# Designing a nanobody against a bacterial DUF433 protein

The surface this nanobody covers on its target, a bacterial DUF433 domain-containing protein, is built from helices and loops. Aromatic and other nonpolar side chains lie there among arginines and acidic residues.

Target sequence: MSTERFQPTEHPHVDKILGASGIWQAVIKGTYVRVWALVGCHKRGMDEWEILRGFPTITAAQLCDALSYYNDHKDEIEAFIEKNERAYDGLLNEEQEVKT

Starting nanobody: EVQLVESGGGTVQPGGSLRLSCEVSGTGFVILRMGWDRQAPGKQRELVATITHTGKTKYADSVKGRFAISRDKDKNTVYLEMNNLKPEDTAVYYCDVKFLSGEDGELGRSWGQGTQVTVSS

Folding the sequences together gives this model.
């Protein structure tokens, strides 16, 4: 990622970042923490304490705003979750069987 | 940075048992899934077993009923209990961890250096 550009959203703690690939992603304002990653943790059943321990640069208010952003932008965020999980192991975590 | 330390490999006779362990250390990440791969000489690497954050397990067909994966959440440690070992289980076993970077939330995956398991009469 060689060039980055930021754009605010209607959510005060969420910005969009333009990566070198030309794809816009939602991040926590002032950080590079992807909203889809935080939402993914929440959907896996992690509570607030677990998530904040893993992402020490963000606050509870920022996490709440990321979840709120998700509720306004579900298709966007779910597409990123699915794309990234598929790219890393070729399987959906909770519904795929282990292949030989 | 995610660091993996495997242990528990060795040589056993057919029908024997071994327990592998992998301790995941480091800071600034969220573990999503842990597991084990193996690679026998001249064979492709294969996924043996996985366990998710919620404790869901999956196994390769070749090891079902003989191997059991478990984890200790407090220590970020995953275990593979291998029972009724067969010569075809001889391989290097790799700890296999999927995580999120706490810095930017990007997915990552790491493998350990591997531990040798040899099953011979």
């Amino acid at each position: 990622m060689s060039t980055e550009r930021f754009q605010p959203t209607e959510h005060p703690h969420v910005d969009k970042i333009l990566g070198a690939s030309g794809i816009w992603q939602a991040v926590i304002k002032g950080t590079y923490v992807r909203v889809w990653a935080l939402v993914g943790c929440h959907k896996r059943g992690m509570d607030e304490w677990e998530i904040l321990r893993g992402f020490p640069t963000i606050t509870a208010a920022q996490l709440c705003d990321a979840l709120s952003y998700y509720n306004d932008h579900k298709d966007e965020i779910e597409a990123f979750i699915e794309k990234n999980e598929r790219a890393y192991d070729g399987l959906l975590n909770e519904e795929q069987e282990v292949k030989t | 940075e995610v660091q993996l330390v495997e242990s528990g490999g060795g040589t056993v006779q057919p029908g024997g048992s071994l327990r592998l362990s992998c301790e995941v250390s480091g800071t600034g990440f969220v573990i999503l899934r842990m597991g084990w791969d193996r690679q026998a000489p001249g064979k492709q690497r294969e996924l043996v077993a996985t366990i998710t954050h919620t404790g869901k397990t999956k196994y390769a067909d070749s090891v079902k009923g003989r191997f059991a994966i478990s984890r200790d959440k407090d220590k970020n440690t995953v275990y593979l209990e291998m029972n009724n070992l067969k010569p075809e289980d001889t391989a290097v076993y790799y700890c296999d961890v999927k995580f999120l970077s706490g810095e930017d939330g990007e997915l990552g995956r790491s493998w350990g250096q591997g531990t040798q398991v040899t099953v011979s009469s």

All structures and binding outcomes here are computed, not measured. Residues are numbered sequentially along each chain, not by an antibody scheme. Every substitution is made in the binder, starting from the best design so far, called the template.

## Design 1

Q: What comes of leucine in place of Gly28 in CDR1 and phenylalanine in place of Arg109 in CDR3?

A: Predicted affinity is about the same, and the template stays. The old residues only graze the target, whereas Leu28 rests on target Pro56 and Phe109 on target Tyr88 and Leu92. Extra nonpolar contact at these spots brings no evident benefit.

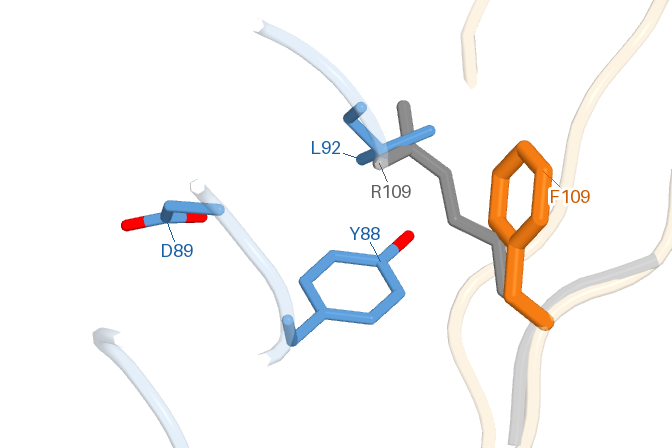
Phenylalanine (orange) in place of Arg109 (gray), with target Tyr88, Asp89 and Leu92 (blue). Only one of the repeated predictions is pictured each time, with dashes for its possible hydrogen bonds; a bond that most other predictions lack is treated as absent in the text.

## Design 2

Q: How does CDR3 respond to valine in place of Gly102 and glutamine in place of Leu107?

A: Predicted affinity decreases sharply, and no reliable complex emerges. In the template, Gly102 skims target Val33, Gly54, Phe55 and Thr57, while Leu107 lies against target Trp36, Asn84 and Tyr88. Valine may crowd the loop, or polar glutamine may suit the aromatic patch poorly.

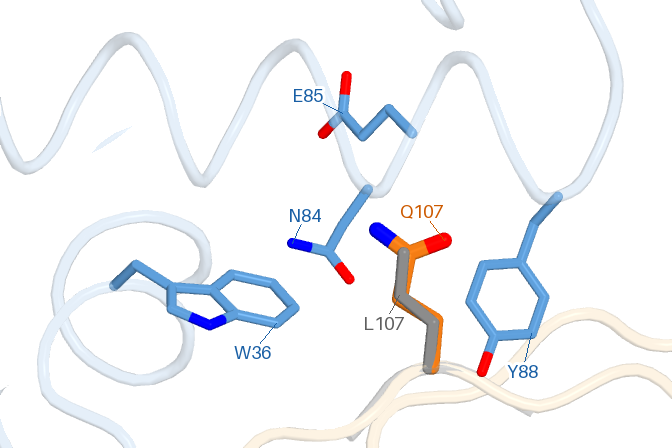
Glutamine in place of Leu107, laid onto the template's pose, with target Trp36, Asn84 and Tyr88.

## Design 3

Q: What does asparagine in place of Asp104 do in CDR3?

A: The design is level by the score and is not kept. Both residues contact target Tyr32 and form a backbone-to-backbone hydrogen bond with target Arg34. The pose shifts and adds a backbone hydrogen bond to that arginine. The negative charge appears dispensable.

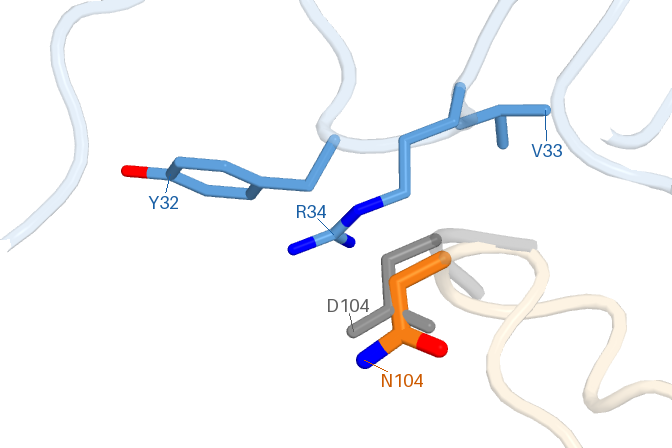
Asparagine in place of Asp104, with target Tyr32, Val33 and Arg34.

## Design 4

Q: What about phenylalanine in place of Tyr59 in CDR2, with glycine in place of Asp104?

A: Predicted affinity hardly moves, so the template stands. Neither residue at 59 steadily touches the target. Gly104 loses target Tyr32 but still bonds to target Arg34, suggesting that the backbone matters most here. Binder His53 also gains contact with target Glu50.

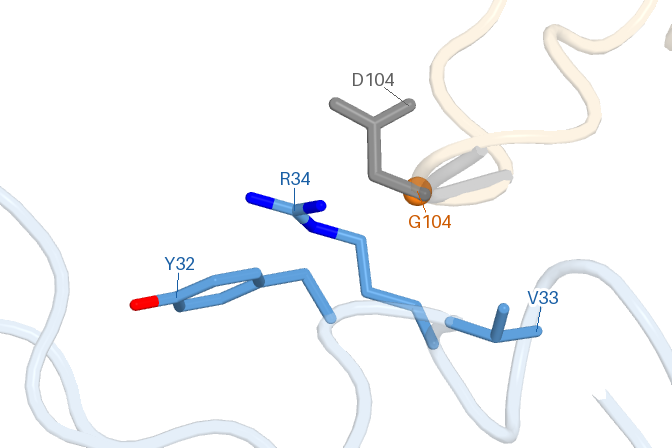
Glycine in place of Asp104, with target Tyr32, Val33 and Arg34.

## Design 5

Q: What follows from tyrosine in place of His53 in CDR2 and leucine in place of Gly108 in CDR3?

A: Predicted affinity increases greatly, and this becomes the template. His53 contacts only target Met46, while Tyr53 also reaches target Arg44 and Glu50, hydrogen bonding to the latter. Gly108 brushes target Tyr88, but Leu108 has no steady partner. A salt bridge to target Arg34 passes from binder Glu106 to Asp104. Tyrosine's larger ring and hydroxyl plausibly suit this mixed nonpolar and charged patch, though neither substitution is tested alone.

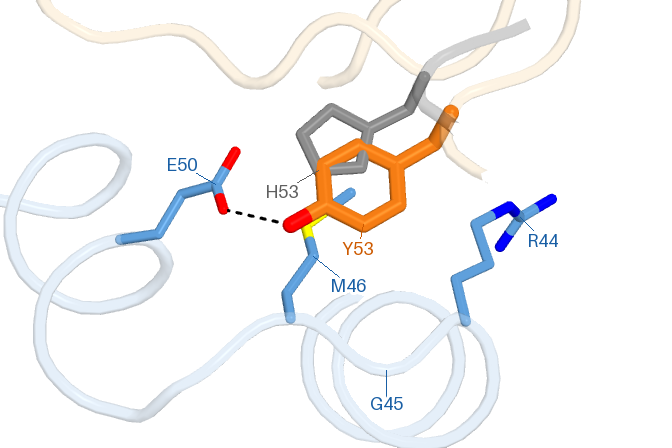
Tyrosine in place of His53, with target Arg44, Met46 and Glu50.

## Design 6

Q: How do proline in place of Leu32 in CDR1 and tryptophan in place of Tyr53 fare?

A: The pair is far inferior by the score and yields no trustworthy pose. Both original residues contact target Arg44. Proline may distort CDR1, and tryptophan is bulkier and lacks a hydroxyl for target Glu50. Either could be responsible.

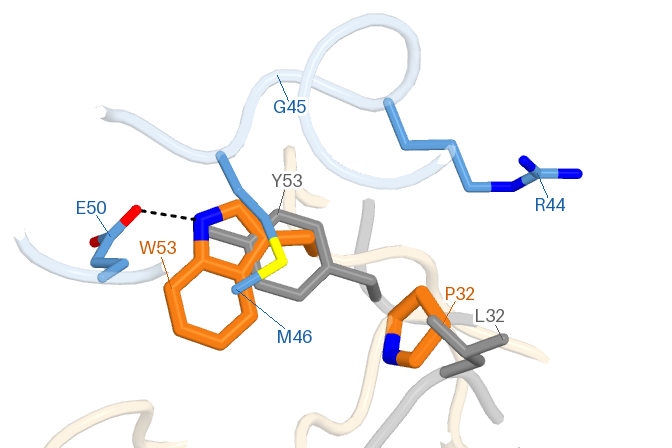
Tryptophan in place of Tyr53 and proline in place of Leu32, with target Arg44, Met46 and Glu50.

## Design 7

Q: What happens with isoleucine in place of Gly105 in CDR3?

A: Predicted affinity decreases steeply, and the binder cannot be placed reliably. Gly105 lightly touches target Arg34, Trp36, Ala37 and Phe55. There is probably no room for a branched side chain, or the loop needs glycine's backbone freedom.

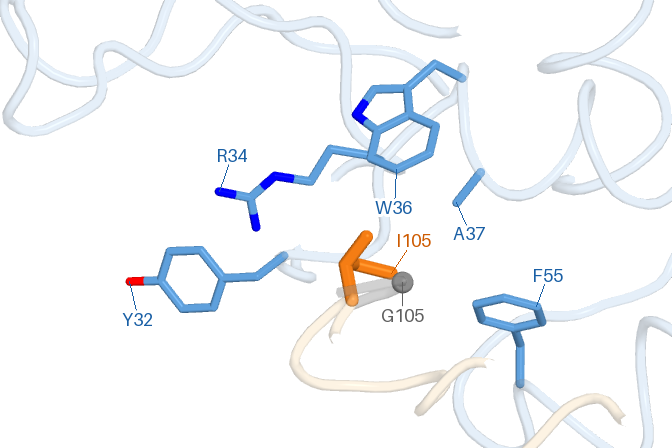
Isoleucine in place of Gly105, with target Arg34, Trp36, Ala37 and Phe55.

## Design 8

Q: What is the effect of methionine in place of Gly102?

A: Predicted affinity decreases greatly, again without a dependable pose. Gly102 lies close to target Val33 and the stretch from Gly54 to Thr57. Even a flexible side chain seems not to fit, so valine here may have contributed to the loss in design 2.

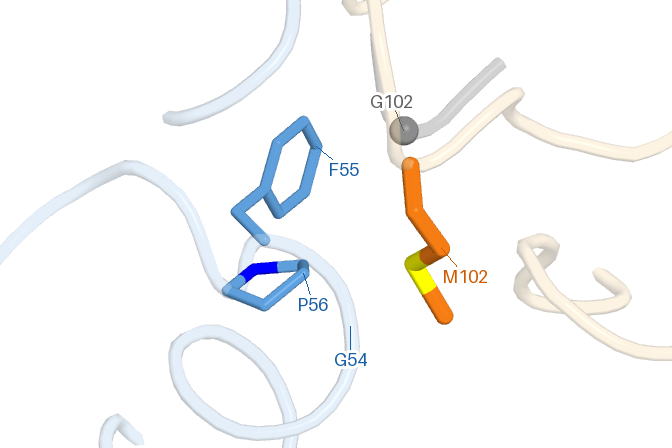
Methionine in place of Gly102, with target Gly54, Phe55 and Pro56.

## Design 9

Q: What if CDR3 carries asparagine in place of both Ser101 and Asp104?

A: Predicted affinity is essentially unchanged, and neither substitution is kept. Position 101 grazes target Phe55 either way. Asn104 gives up the salt bridge to target Arg34 but retains the backbone bonds, again suggesting that the charge adds little.

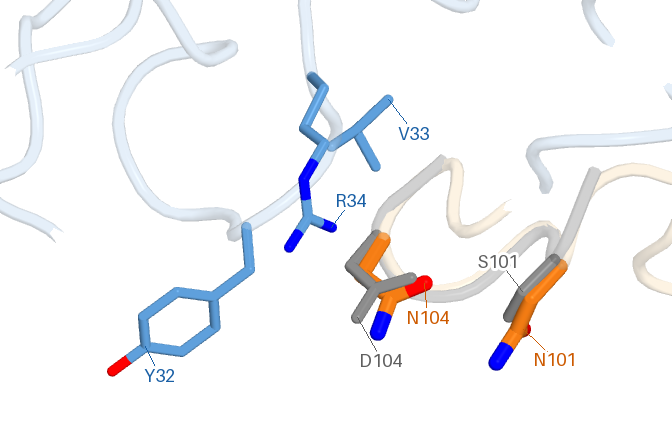
Asparagine in place of Asp104 and Ser101, with target Tyr32, Val33 and Arg34.

## Design 10

Q: How does CDR1 respond to tyrosine in place of Phe29 and methionine in place of Leu32?

A: The design is inferior by the score. Position 29 still just brushes target Gly54, and Met32 adds target Met46 to leucine's contact with target Arg44. These contacts do not explain the decline.

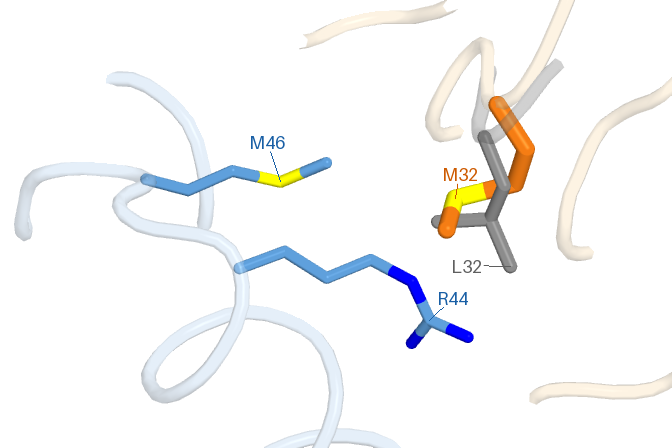
Methionine in place of Leu32, with target Arg44 and Met46.

## Design 11

Q: What comes of tyrosine in place of Leu32 and threonine in place of Gly102?

A: Predicted affinity decreases sharply. The new tyrosine extends beyond target Arg44 to Gly40, Cys41 and Glu85, adding hydrogen bonds, and Thr102 presses on target Phe55. The pose shifts, however. Despite a new salt bridge from binder Lys73 to target Glu50, binder Asp104 loses its backbone pairing and salt bridge with target Arg34. Bulk at 102 may displace CDR3, although the tyrosine could contribute.

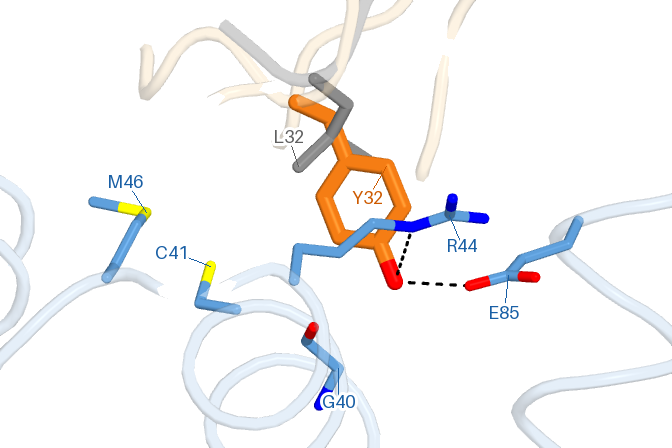
Tyrosine in place of Leu32, with target Gly40, Cys41, Arg44 and Glu85.

## Design 12

Q: What about isoleucine in place of Gly28 and aspartate in place of Leu32?

A: By the score, this is far inferior. Ile28 makes fuller contact with target Pro56, and Asp32 adds a salt bridge to target Arg44. Since design 1 tolerates leucine at 28, aspartate is the likelier cause: stripping water from its charge may cost more than the bridge returns.

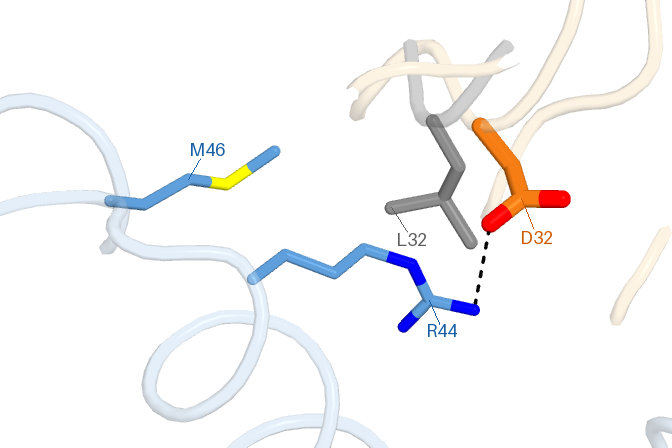
Aspartate in place of Leu32, with target Arg44 and Met46.

## Design 13

Q: How do threonine in place of Lys98 and asparagine in place of Asp104 fare in CDR3?

A: The design is far superior by the score and becomes the template. Position 98 trades a salt bridge with target Glu94 for contact with target Tyr88, which binder Arg109 now also leans on. Asn104 loses its predecessor's salt bridge but keeps the backbone bonds. Its earlier neutrality points toward Thr98, whose short, uncharged side chain may fit better beside the aromatic ring, though threonine is not tested alone.

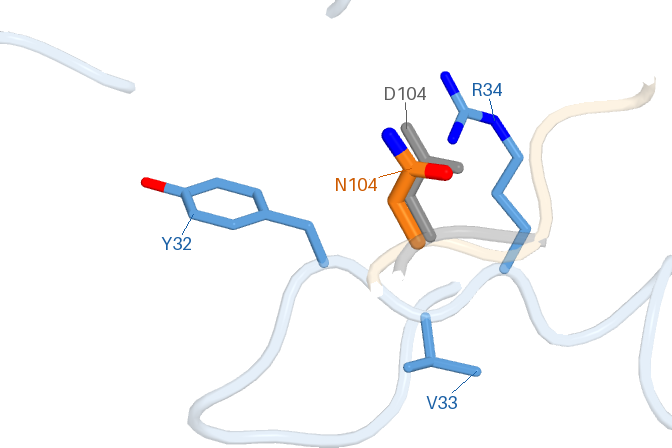
Asparagine in place of Asp104, with target Tyr32, Val33 and Arg34.

## Design 14

Q: What does asparagine in place of Ser101 do on this template?

A: Predicted affinity increases, and the substitution is carried forward. Position 101 still only grazes target Phe55. Elsewhere, binder Leu32 meets target Leu91, and target Asp89 gains a hydrogen bond to its backbone from binder Arg33 and a salt bridge with binder Lys58. The effect seems indirect and, given design 9, dependent on the surrounding sequence.

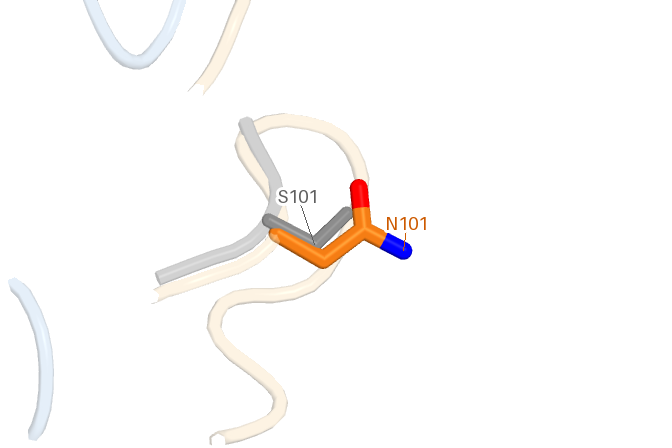
Asparagine in place of Ser101, with no target residue near enough to draw.

## Design 15

Q: What follows from isoleucine in place of Val30 in CDR1 and lysine in place of Thr98?

A: Predicted affinity decreases greatly. Ile30 keeps valine's contacts with target Cys41, Met46, Gly54 and Phe55, while Lys98 retains target Tyr88 and bridges to target Asp89. Yet the pose shifts, and binder Phe29, Leu32 and Arg33 lose their links to target Gly54, Leu91 and Asp89, respectively. Either larger side chain could nudge CDR1 out of position.

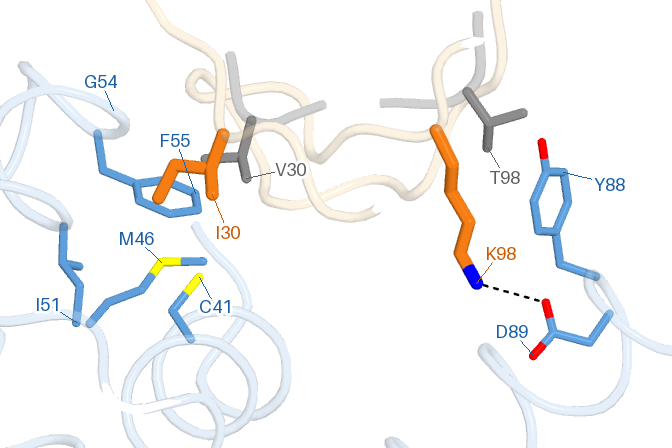
Isoleucine in place of Val30 and lysine in place of Thr98, with target Cys41, Met46, Phe55, Tyr88 and Asp89.

## Design 16

Q: What happens with asparagine in place of Arg33 in CDR1 and threonine in place of Asn104?

A: The result is inferior by the score. Asn33, probably too short, misses the backbone of target Asp89. Thr104 keeps the bonds to target Arg34 but loses target Tyr32. Binder Leu32, Thr54 and Lys58 also part from target Leu91, Arg44 and Asp89, respectively. The earlier tolerance of glycine at 104 makes arginine's removal the likelier cause.

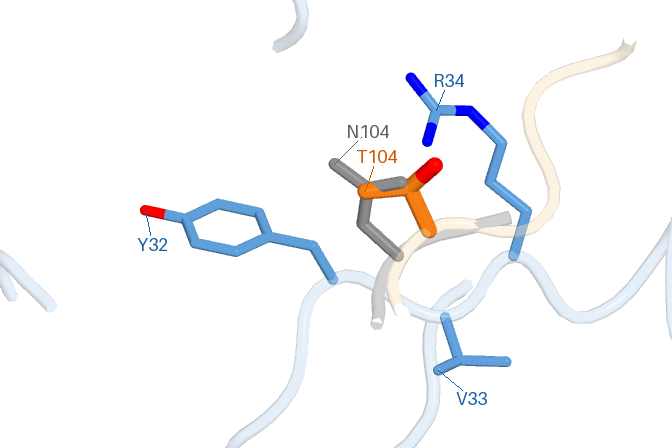
Threonine in place of Asn104, with target Tyr32, Val33 and Arg34.

## Design 17

Q: What is the effect of phenylalanine in place of Thr98?

A: Predicted affinity decreases. Phe98 still contacts target Tyr88, but binder Arg33 and Lys58 both lose their bonds to target Asp89. The large ring may hold this target loop farther away, consistent with threonine also faring better than lysine.

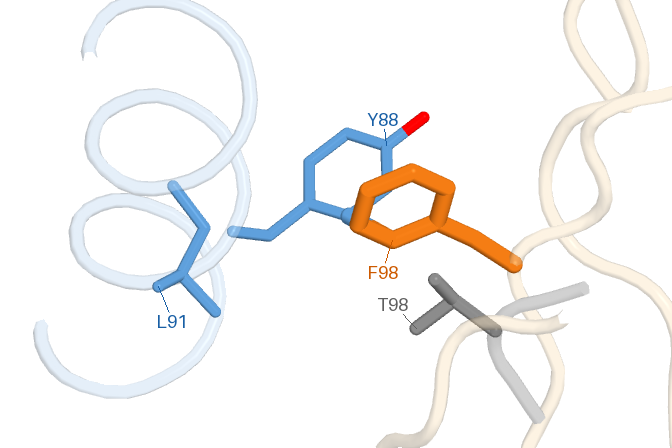
Phenylalanine in place of Thr98, with target Tyr88 and Leu91.

## What this target wants

Design 14 is the best overall, far superior to the start by the score and with a confidently modelled interface. It carries the new residues Tyr53, Thr98, Asn101, Asn104 and Leu108.

Final nanobody: EVQLVESGGGTVQPGGSLRLSCEVSGTGFVILRMGWDRQAPGKQRELVATITYTGKTKYADSVKGRFAISRDKDKNTVYLEMNNLKPEDTAVYYCDVTFLNGENGELLRSWGQGTQVTVSS

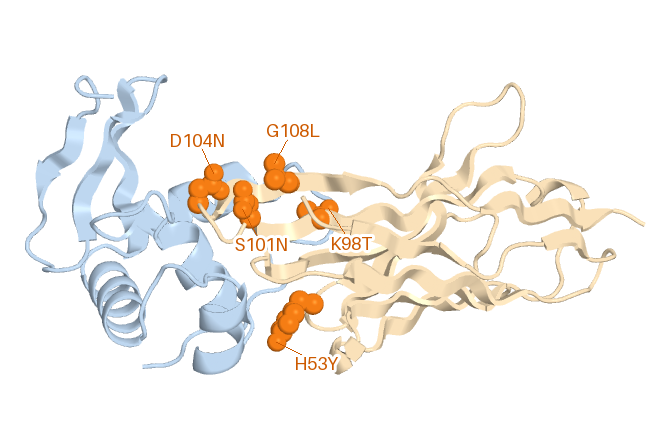
The final complex, with the target pale blue, the binder pale orange and the side chains that differ from the start as orange spheres.

The predictions favor moderately sized nonpolar residues across the interface: binder Val30 against target Cys41, Met46 and Phe55, Leu32 against target Arg44 and Leu91, and Leu100 and Leu107 against the target's aromatic rings. They favor tyrosine at 53, offering a ring to target Met46 and a hydrogen bond to target Glu50, and a small, uncharged residue at 98 beside target Tyr88.

Polar contacts complete the modelled interface. Binder Arg33 and Lys58 hold target Asp89, apparently helped indirectly by Asn101, while binder Thr52 and Thr54 bond to target Glu94. Position 104 engages target Arg34 through its backbone and needs no charge.

The predictions argue against bulk at binder Gly102, Gly105 or position 98. Replacing Leu32 also looks risky, although it is only ever changed alongside another residue. Above all, they favor preserving the fit of the loops over adding a contact or salt bridge that disturbs it.